The binder covered a largely helical patch on a bacterial lysozyme, where exposed aliphatic side chains lay among polar groups and open loop backbone.

Target sequence: MKISESGINKLKNYEGLKLKAYPDPATGAAPWTIGYGHTKGVESGQVITTQQAEEFLHQDFIPVYAAIQQLVKVPLTQGQFDALCSLIFNLGIGNFTHSTLLKKLNTGDYQGAAKEFVKWNSVNGKELVALRMRSESAQKTFLSIT

Starting binder, 70 residues: QDDDYDYLLDNVTFTYKGKKYSAQYFGLYNKKTGEIEYADTPKESNLPKDVEKYLLKQLKKYALEAVKAQ

Structure prediction before any mutation:
Amino acid sequence: MKISESGINKLKNYEGLKLKAYPDPATGAAPWTIGYGHTKGVESGQVITTQQAEEFLHQDFIPVYAAIQQLVKVPLTQGQFDALCSLIFNLGIGNFTHSTLLKKLNTGDYQGAAKEFVKWNSVNGKELVALRMRSESAQKTFLSIT
Amino acid sequence: QDDDYDYLLDNVTFTYKGKKYSAQYFGLYNKKTGEIEYADTPKESNLPKDVEKYLLKQLKKYALEAVKAQ
């Protein structure tokens, strides 16, 4: 199962596109970011095309799909799959693996799992509007009938 | 719908300069060709840079050995 076209387009809108590597604001250097939130192997001064950004995004979903396939023990609709993809892309597989969301989901508690989405809205104890909006969108997608 | 691929998420142990390491990796195994089309460490990986560089050069080989050993 793969993220839908609608799901990937929403994620692209939240991540934004950068064709020139830019530094982590906390370090002023590495990890560097390029494309649609891609950090793995990115170097200072790197420049890519839009097509290369698409390839990085495709490659960055491989571990997301692997994590869902390995860790989720219950059936998923396409909307639920897309929502999990967006969440894991943002959180990383480590945070998803140990999440209360995953625990509730694997007991068949889809409603309880849905409520966990909106808890991912803060950095260093401070809520960010962008993270809240992103997590609310993922929750809505998870609860959709499709 | 693509039955031709397995998505891999696993751990590998290996030796570099006489020291033993363990790391998580992910990959894309093509069941029709019998090849690892892509393999990498997750962005959360905390390996020393020289160790990670060594691992990435070997990673498709290690992933393939793991798939064949199942």
């Amino acid at each position: 199962m793969k993220i839908s076209e609608s799901g990937i387009n929403k994620l692209k809108n939240y991540e934004g596109l950068k064709l020139k590597a830019y530094p982590d604001p906390a370090t002023g250097a590495a990890p560097w970011t390029i494309g649609y939130g891609h950090t793995k192997g990115v170097e200072s001064g790197q420049v890519i095309t839009t097509q290369q950004a698409e390839e990085f995004l495709h490659q960055d979903f491989i571990p997301v799909y692997a994590a869902i396939q390995q860790l989720v023990k219950v059936p998923l609709t396409q909307g639920q799959f897309d929502a999990l993809c967006s969440l894991i892309f943002n959180l990383g597989i480590g945070n998803f693996t140990h999440s209360t969301l995953l625990k509730k989901l694997n007991t068949g508690d889809y409603q309880g799992a849905a409520k966990e989405f909106v808890k991912w809205n803060s950095v260093n104890g401070k809520e960010l509007v962008a993270l809240r909006m992103r997590s609310e969108s993922a929750q809505k997608t998870f609860l959709s009938i499709t | 719908q693509d039955d031709d691929y397995d998505y891999l998420l696993d751990n590998v142990t290996f030796t570099y300069k006489g020291k033993k390491y363990s790391a998580q990796y992910f990959g894309l195994y093509n069941k029709k060709t019998g090849e690892i089309e892509y393999a990498d460490t997750p962005k959360e990986s905390n390996l020393p840079k020289d160790v990670e560089k060594y691992l990435l050069k070997q990673l498709k080989k290690y992933a393939l050995e793991a798939v064949k050993a199942q």

The binder's strands lay across the target's Ile62, Ala66 and Ile93, and a binder loop ran between the target's Lys40 and Gly92. All structures and effects on binding were computational calls, never measurements.

The first step swapped binder Gln24 to Met and Glu44 to Asp. Gln24, in the second strand, had grazed target Ile93, while Glu44, in the loop, had rested against Gly92 and hydrogen-bonded to the Ile93 backbone. On this prediction, the pair would strengthen binding, and it became the parent sequence, the basis for further swaps. Met24 lay against target Ile93 and Thr97, Asp44 bonded to the Gly94 backbone, and the first strand's contacts shifted. Either added burial or the shorter acid could have helped.

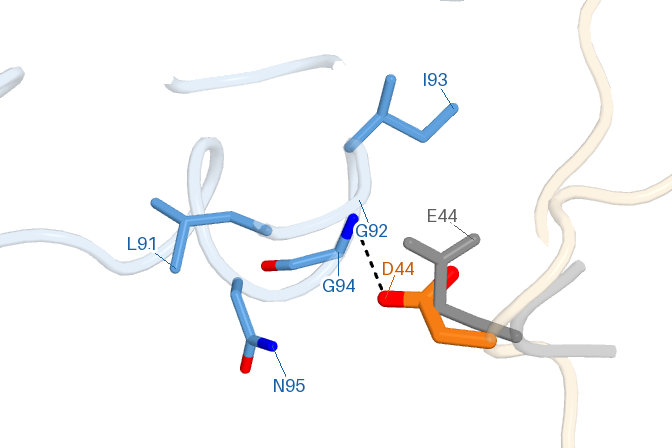
Glu44 to Asp near target Gly92, Ile93 and Gly94, with the old side chain gray, the new one orange and target residues blue. Each close-up shows one of several predicted models, with close polar atoms joined by dashes; the text counts only contacts that most of the models share.

Next came Pro42 to Val and Lys43 to Tyr in the binder loop. The proline had touched target Ile93, and the lysine had hydrogen-bonded to the Phe89 backbone. The computed verdict was strongly detrimental, and the parent stayed. No reliable placement emerged, perhaps because the loop needed proline's rigidity or lysine's flexible donor.

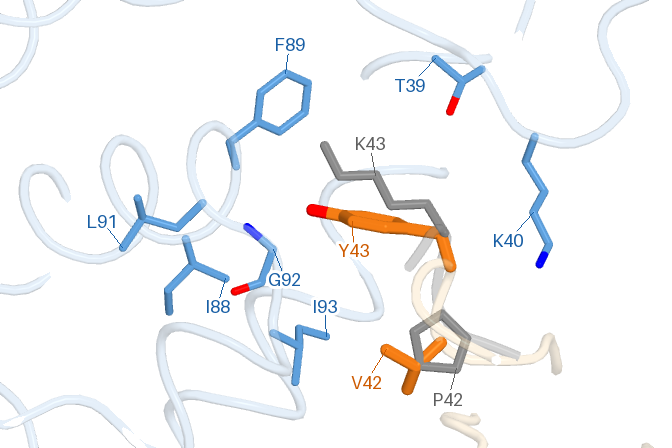
Lys43 to Tyr and Pro42 to Val near target Phe89 and Ile93.

Pro42 to Val was then paired with Tyr38 to Met, replacing a third-strand ring that touched target Ile62. Applied to the parent, these swaps were predicted to harm binding severely and were dropped. The binding mode was again uncertain. Suspicion fell on the shared valine, although it was never tested alone.

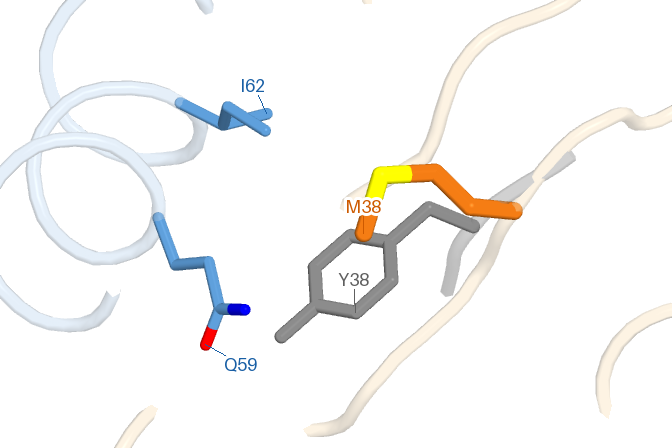
Tyr38 to Met beside target Gln59 and Ile62.

The fourth step changed Gly34 to Lys in the third strand and Val51 to Ala in the binder's helix, neither in steady contact with the target. When these entered the parent sequence, predicted binding improved, and both were kept. The new residues also stayed clear of the target, so contacts did not explain the gain.

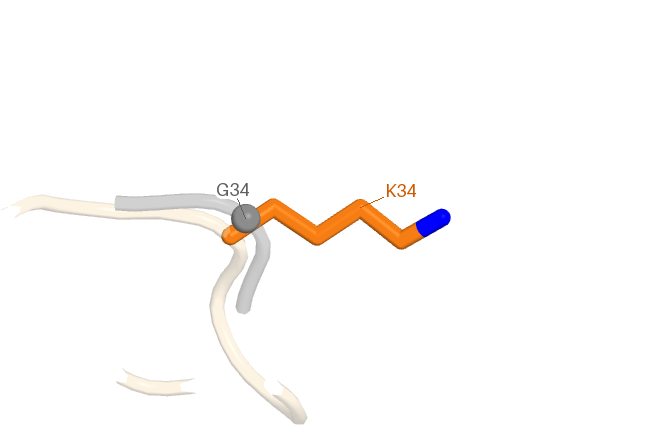
Gly34 to Lys, with no target residue close enough to draw.

The fifth step combined Met24 to Gln with Tyr38 to Met, at positions touching target Ile93 and Thr97, and Ile62, respectively. Following these swaps, the modelled complex was more stable, and the variant became the parent. Gln24 kept the Ile93 contact and hydrogen-bonded to Thr97, while Met38 only brushed Ile62. An amide plausibly suited this partly polar spot. The tolerance of Met38 also strengthened the earlier case against Val42.

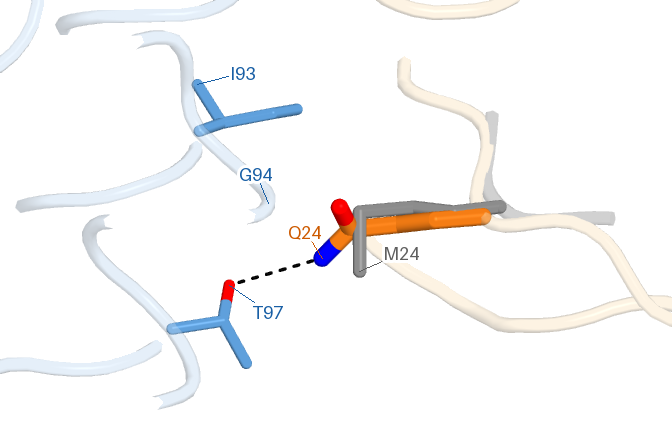
Met24 to Gln beside target Ile93, Gly94 and Thr97.

Phe26 to Tyr and Met38 to Lys followed. Phe26, in the second strand, had covered target Ile62, Pro63 and Ile93, while Met38 had skimmed Ile62. Introduced into the parent, the pair produced essentially no change in predicted binding and was not adopted. Tyr26 covered the same residues, and Lys38 touched Ile62 and hydrogen-bonded to Gln59. That exposed bond may have been worth little in competition with water.

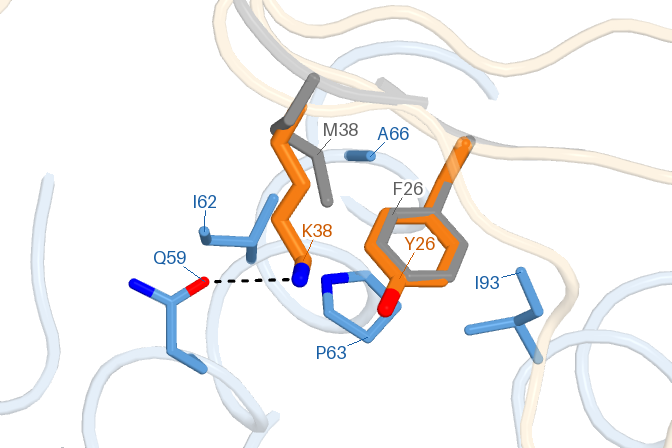
Phe26 to Tyr and Met38 to Lys near target Gln59, Ile62, Pro63 and Ile93.

The seventh step made Tyr7 to Phe and Leu28 to Lys. Tyr7, in the first strand, had lain along target Ile62, Tyr65, Ala66 and Gln69, its backbone bonded to Gln70; Leu28, in the second, had met Ile62. By this prediction, binding would be far weaker, so the parent stood. The variant could not be placed with confidence. A charge beside hydrophobic Ile62 was a plausible cause, though the lost hydroxyl could also have mattered.

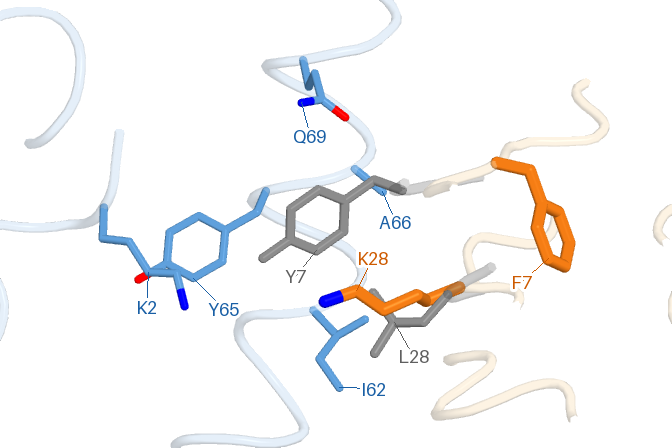
Tyr7 to Phe and Leu28 to Lys, overlaid on the parent pose near target Ile62, Tyr65 and Ala66.

Phe26 to Tyr returned, over target Ile62, Pro63 and Ile93, this time with Ala51 to Val away from the interface. The computed verdict was detrimental, and neither swap was retained. Tyr26 preserved the ring's contacts, and Val51 made no steady ones. Since tyrosine had been tolerated earlier, the bulkier, less helix-friendly valine was the likelier cause.

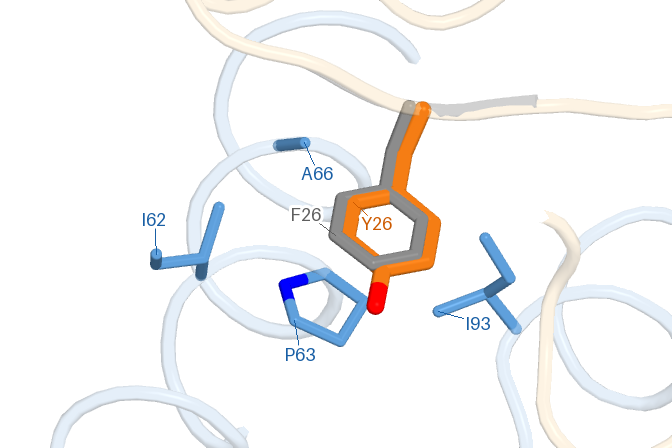
Phe26 to Tyr among target Ile62, Pro63, Ala66 and Ile93.

The ninth step took Leu9 to Gln and Leu28 to Phe. Leu9, in the first strand, had rested on target Gln70 and Leu71, and Leu28 on Ile62. In this binder, the pair was predicted to be highly damaging and was discarded. No dependable complex resulted. Glutamine may have weakened a hydrophobic contact, or phenylalanine may have crowded Ile62.

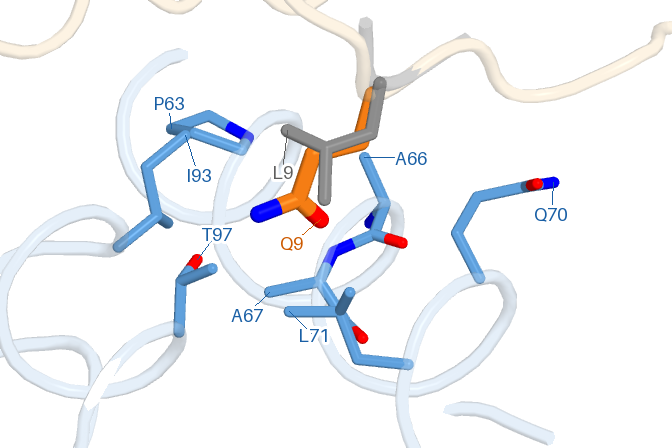
Leu9 to Gln, overlaid on the parent pose near target Gln70 and Leu71.

Tyr7 to Leu, Leu9 to His, Leu28 to Thr and Glu52 to Asp then came together. The first three positions had lined the target helix from Ile62 to Leu71, and Glu52, in the binder's helix, had just reached target Lys40. With these swaps, predicted binding declined sharply, leaving the parent in place. The orientation was unresolved. Loss of hydrophobic cover seemed likely, but no single swap could be blamed.

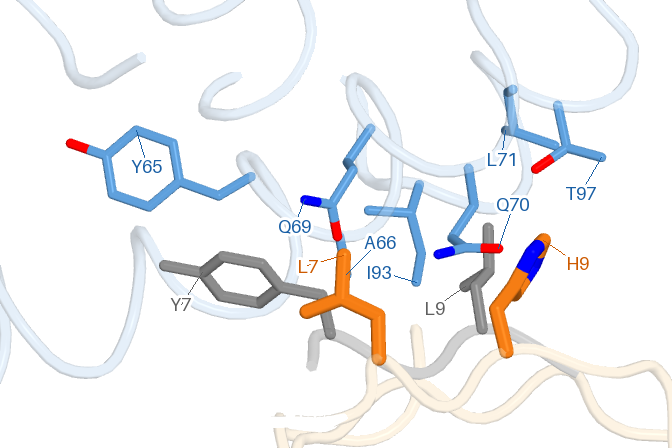
Tyr7 to Leu and Leu9 to His, overlaid on the parent pose near target Tyr65, Ala66, Gln70 and Leu71.

The eleventh step joined Tyr25 to Trp and Glu35 to Lys, strand positions without steady target contact, to Phe26 to Tyr and Met38 to Lys, both beside target Ile62. The resulting complex was computed to be more stable, and all four swaps were carried forward. Tyr26 kept its ring contacts and Lys38 leaned on Ile62. Those swaps had been neutral as a pair, which pointed to Trp25, Lys35 or both. Neither touched the target steadily, so they may have acted through the binder's fold or charge.

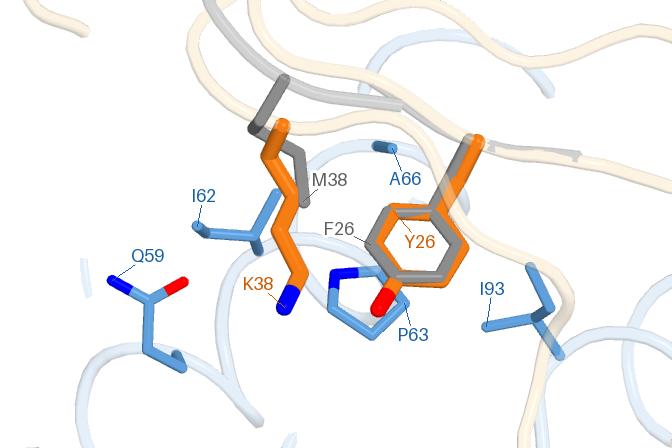
Phe26 to Tyr and Met38 to Lys near target Gln59, Ile62, Pro63 and Ile93.

Next were Tyr26 to Leu and Asp40 to Ser. The ring had spanned target Ile62, Pro63 and Ile93, and binder Asp40, in the third strand, had formed a salt bridge with target Lys40. The swaps produced a large loss in predicted binding and were set aside. No credible pose remained, plausibly because a broad nonpolar face and a charge pair disappeared together.

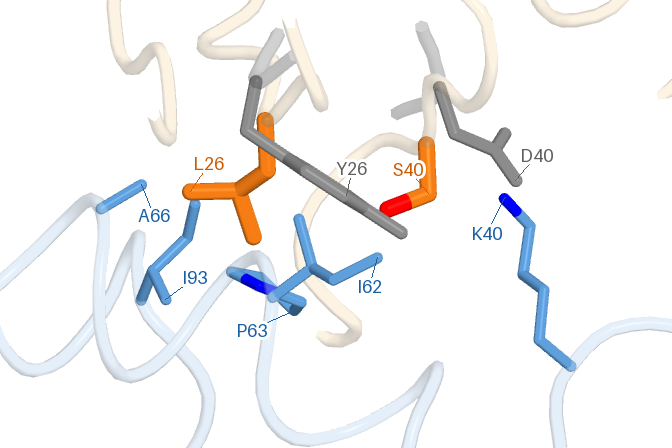
Tyr26 to Leu and Asp40 to Ser, overlaid on the parent pose near target Lys40, Ile62 and Ile93.

The thirteenth step made Tyr7 to Leu and Lys38 to Asp. Both had touched target Ile62, with Tyr7 extending to Tyr65, Ala66 and Gln69. On this prediction, binding would be much weaker, and the parent was unchanged. The placement was unreliable. Leucine may have covered too little helix, and aspartate lacked the nonpolar length common to Tyr, Met and Lys at position 38.

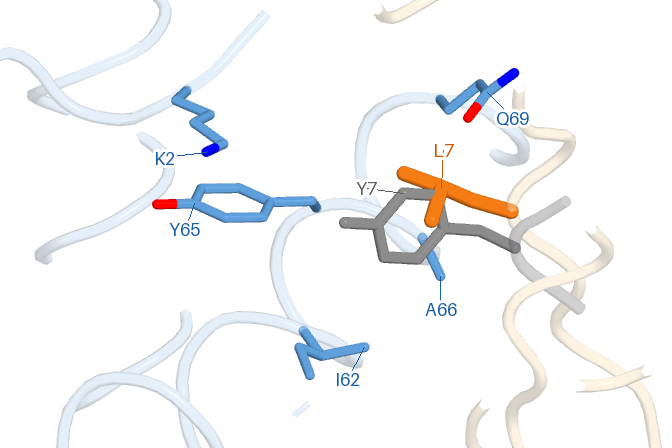
Tyr7 to Leu near target Ile62, Tyr65, Ala66 and Gln69.

Tyr7 to Lys and Leu9 to Phe altered the strand lying along target Tyr65, Ala66, Gln70 and Leu71. The computed verdict was severely detrimental, and both were dropped. Once more, no trustworthy arrangement emerged. Every change at these positions had fared badly, suggesting a close steric fit, though each had come with other swaps.

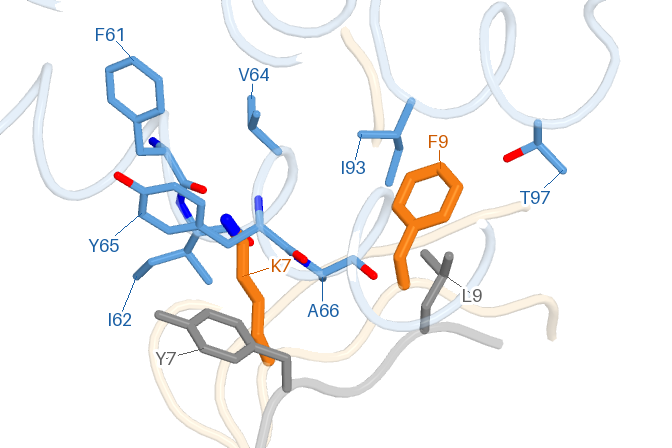
Tyr7 to Lys and Leu9 to Phe, overlaid on the parent pose near target Tyr65, Ala66 and Ile93.

The fifteenth step changed Gln24 to Lys and Glu52 to Asp. Gln24 had touched target Ile93 and hydrogen-bonded to Thr97 and the Gly94 backbone; Glu52 had grazed Lys40. Applied to the parent, the pair was predicted to impair binding greatly and was not kept. Lys24 retained only the Ile93 contact, while Asp52 gained a salt bridge to target Lys40. The new bridge and small gains elsewhere apparently failed to offset a charge replacing the well-placed amide.

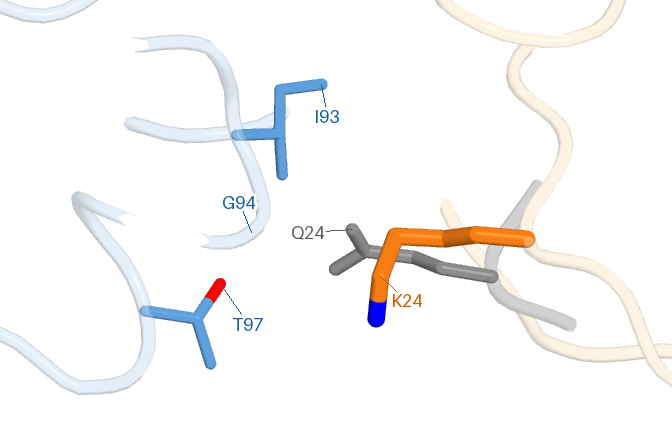
Gln24 to Lys beside target Ile93, Gly94 and Thr97.

Another step combined Gln24 to Leu, Tyr26 to Gly, Lys43 to Glu and Asp44 to Tyr. The first two had flanked target Ile93. Lys43 had bonded to the target backbone at Phe89 and Asn90, and Asp44 at Gly94 and Asn95. When these swaps were introduced, predicted binding fell steeply, and the parent stayed. No convincing complex formed, probably because the ring and the backbone-binding groups were lost at once.

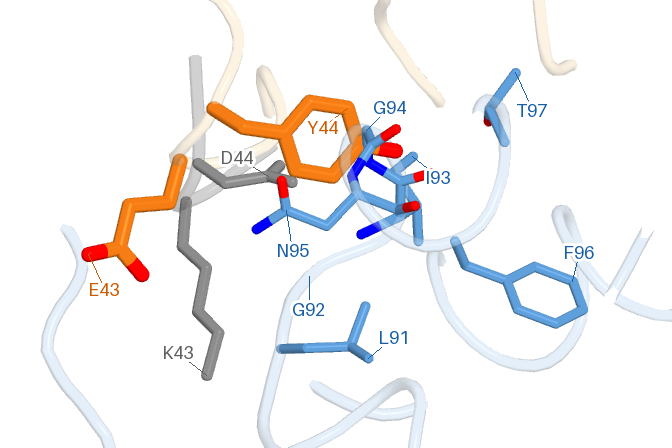
Asp44 to Tyr and Lys43 to Glu, overlaid on the parent pose near target Gly92, Gly94 and Asn95.

The best design overall came from the eleventh step. It had a confidently modelled interface and was predicted to bind far better than the start.

Final sequence: QDDDYDYLLDNVTFTYKGKKYSAQWYGLYNKKTKKIEKADTPKDSNLPKDAEKYLLKQLKKYALEAVKAQ

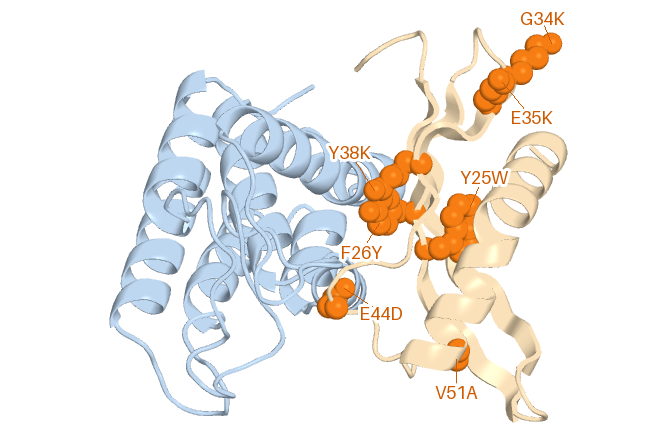
The final complex, with the target pale blue, the binder pale orange and side chains differing from the start as orange spheres.

The predictions favored hydrophobic cover over the target's Ile62 to Leu71 helix and Ile93, supplied by binder Tyr7, Leu9, Leu28, Pro42 and an aromatic ring at 26, with a long side chain at 38. Around it, they favored matched polar groups: Gln24 by target Thr97, Asp40 opposite target Lys40, and Lys43 and Asp44 against the backbone from Phe89 to Asn95. Away from the interface, the preferred design carried Trp25, Lys34, Lys35 and Ala51. Because swaps came in groups, the warnings remained inferences: avoid reshaping the side chains at 7, 9 and 28, removing the ring at 26 or the proline at 42, placing lysine at 24, or giving up the salt bridge at 40 and the loop's hydrogen bonds.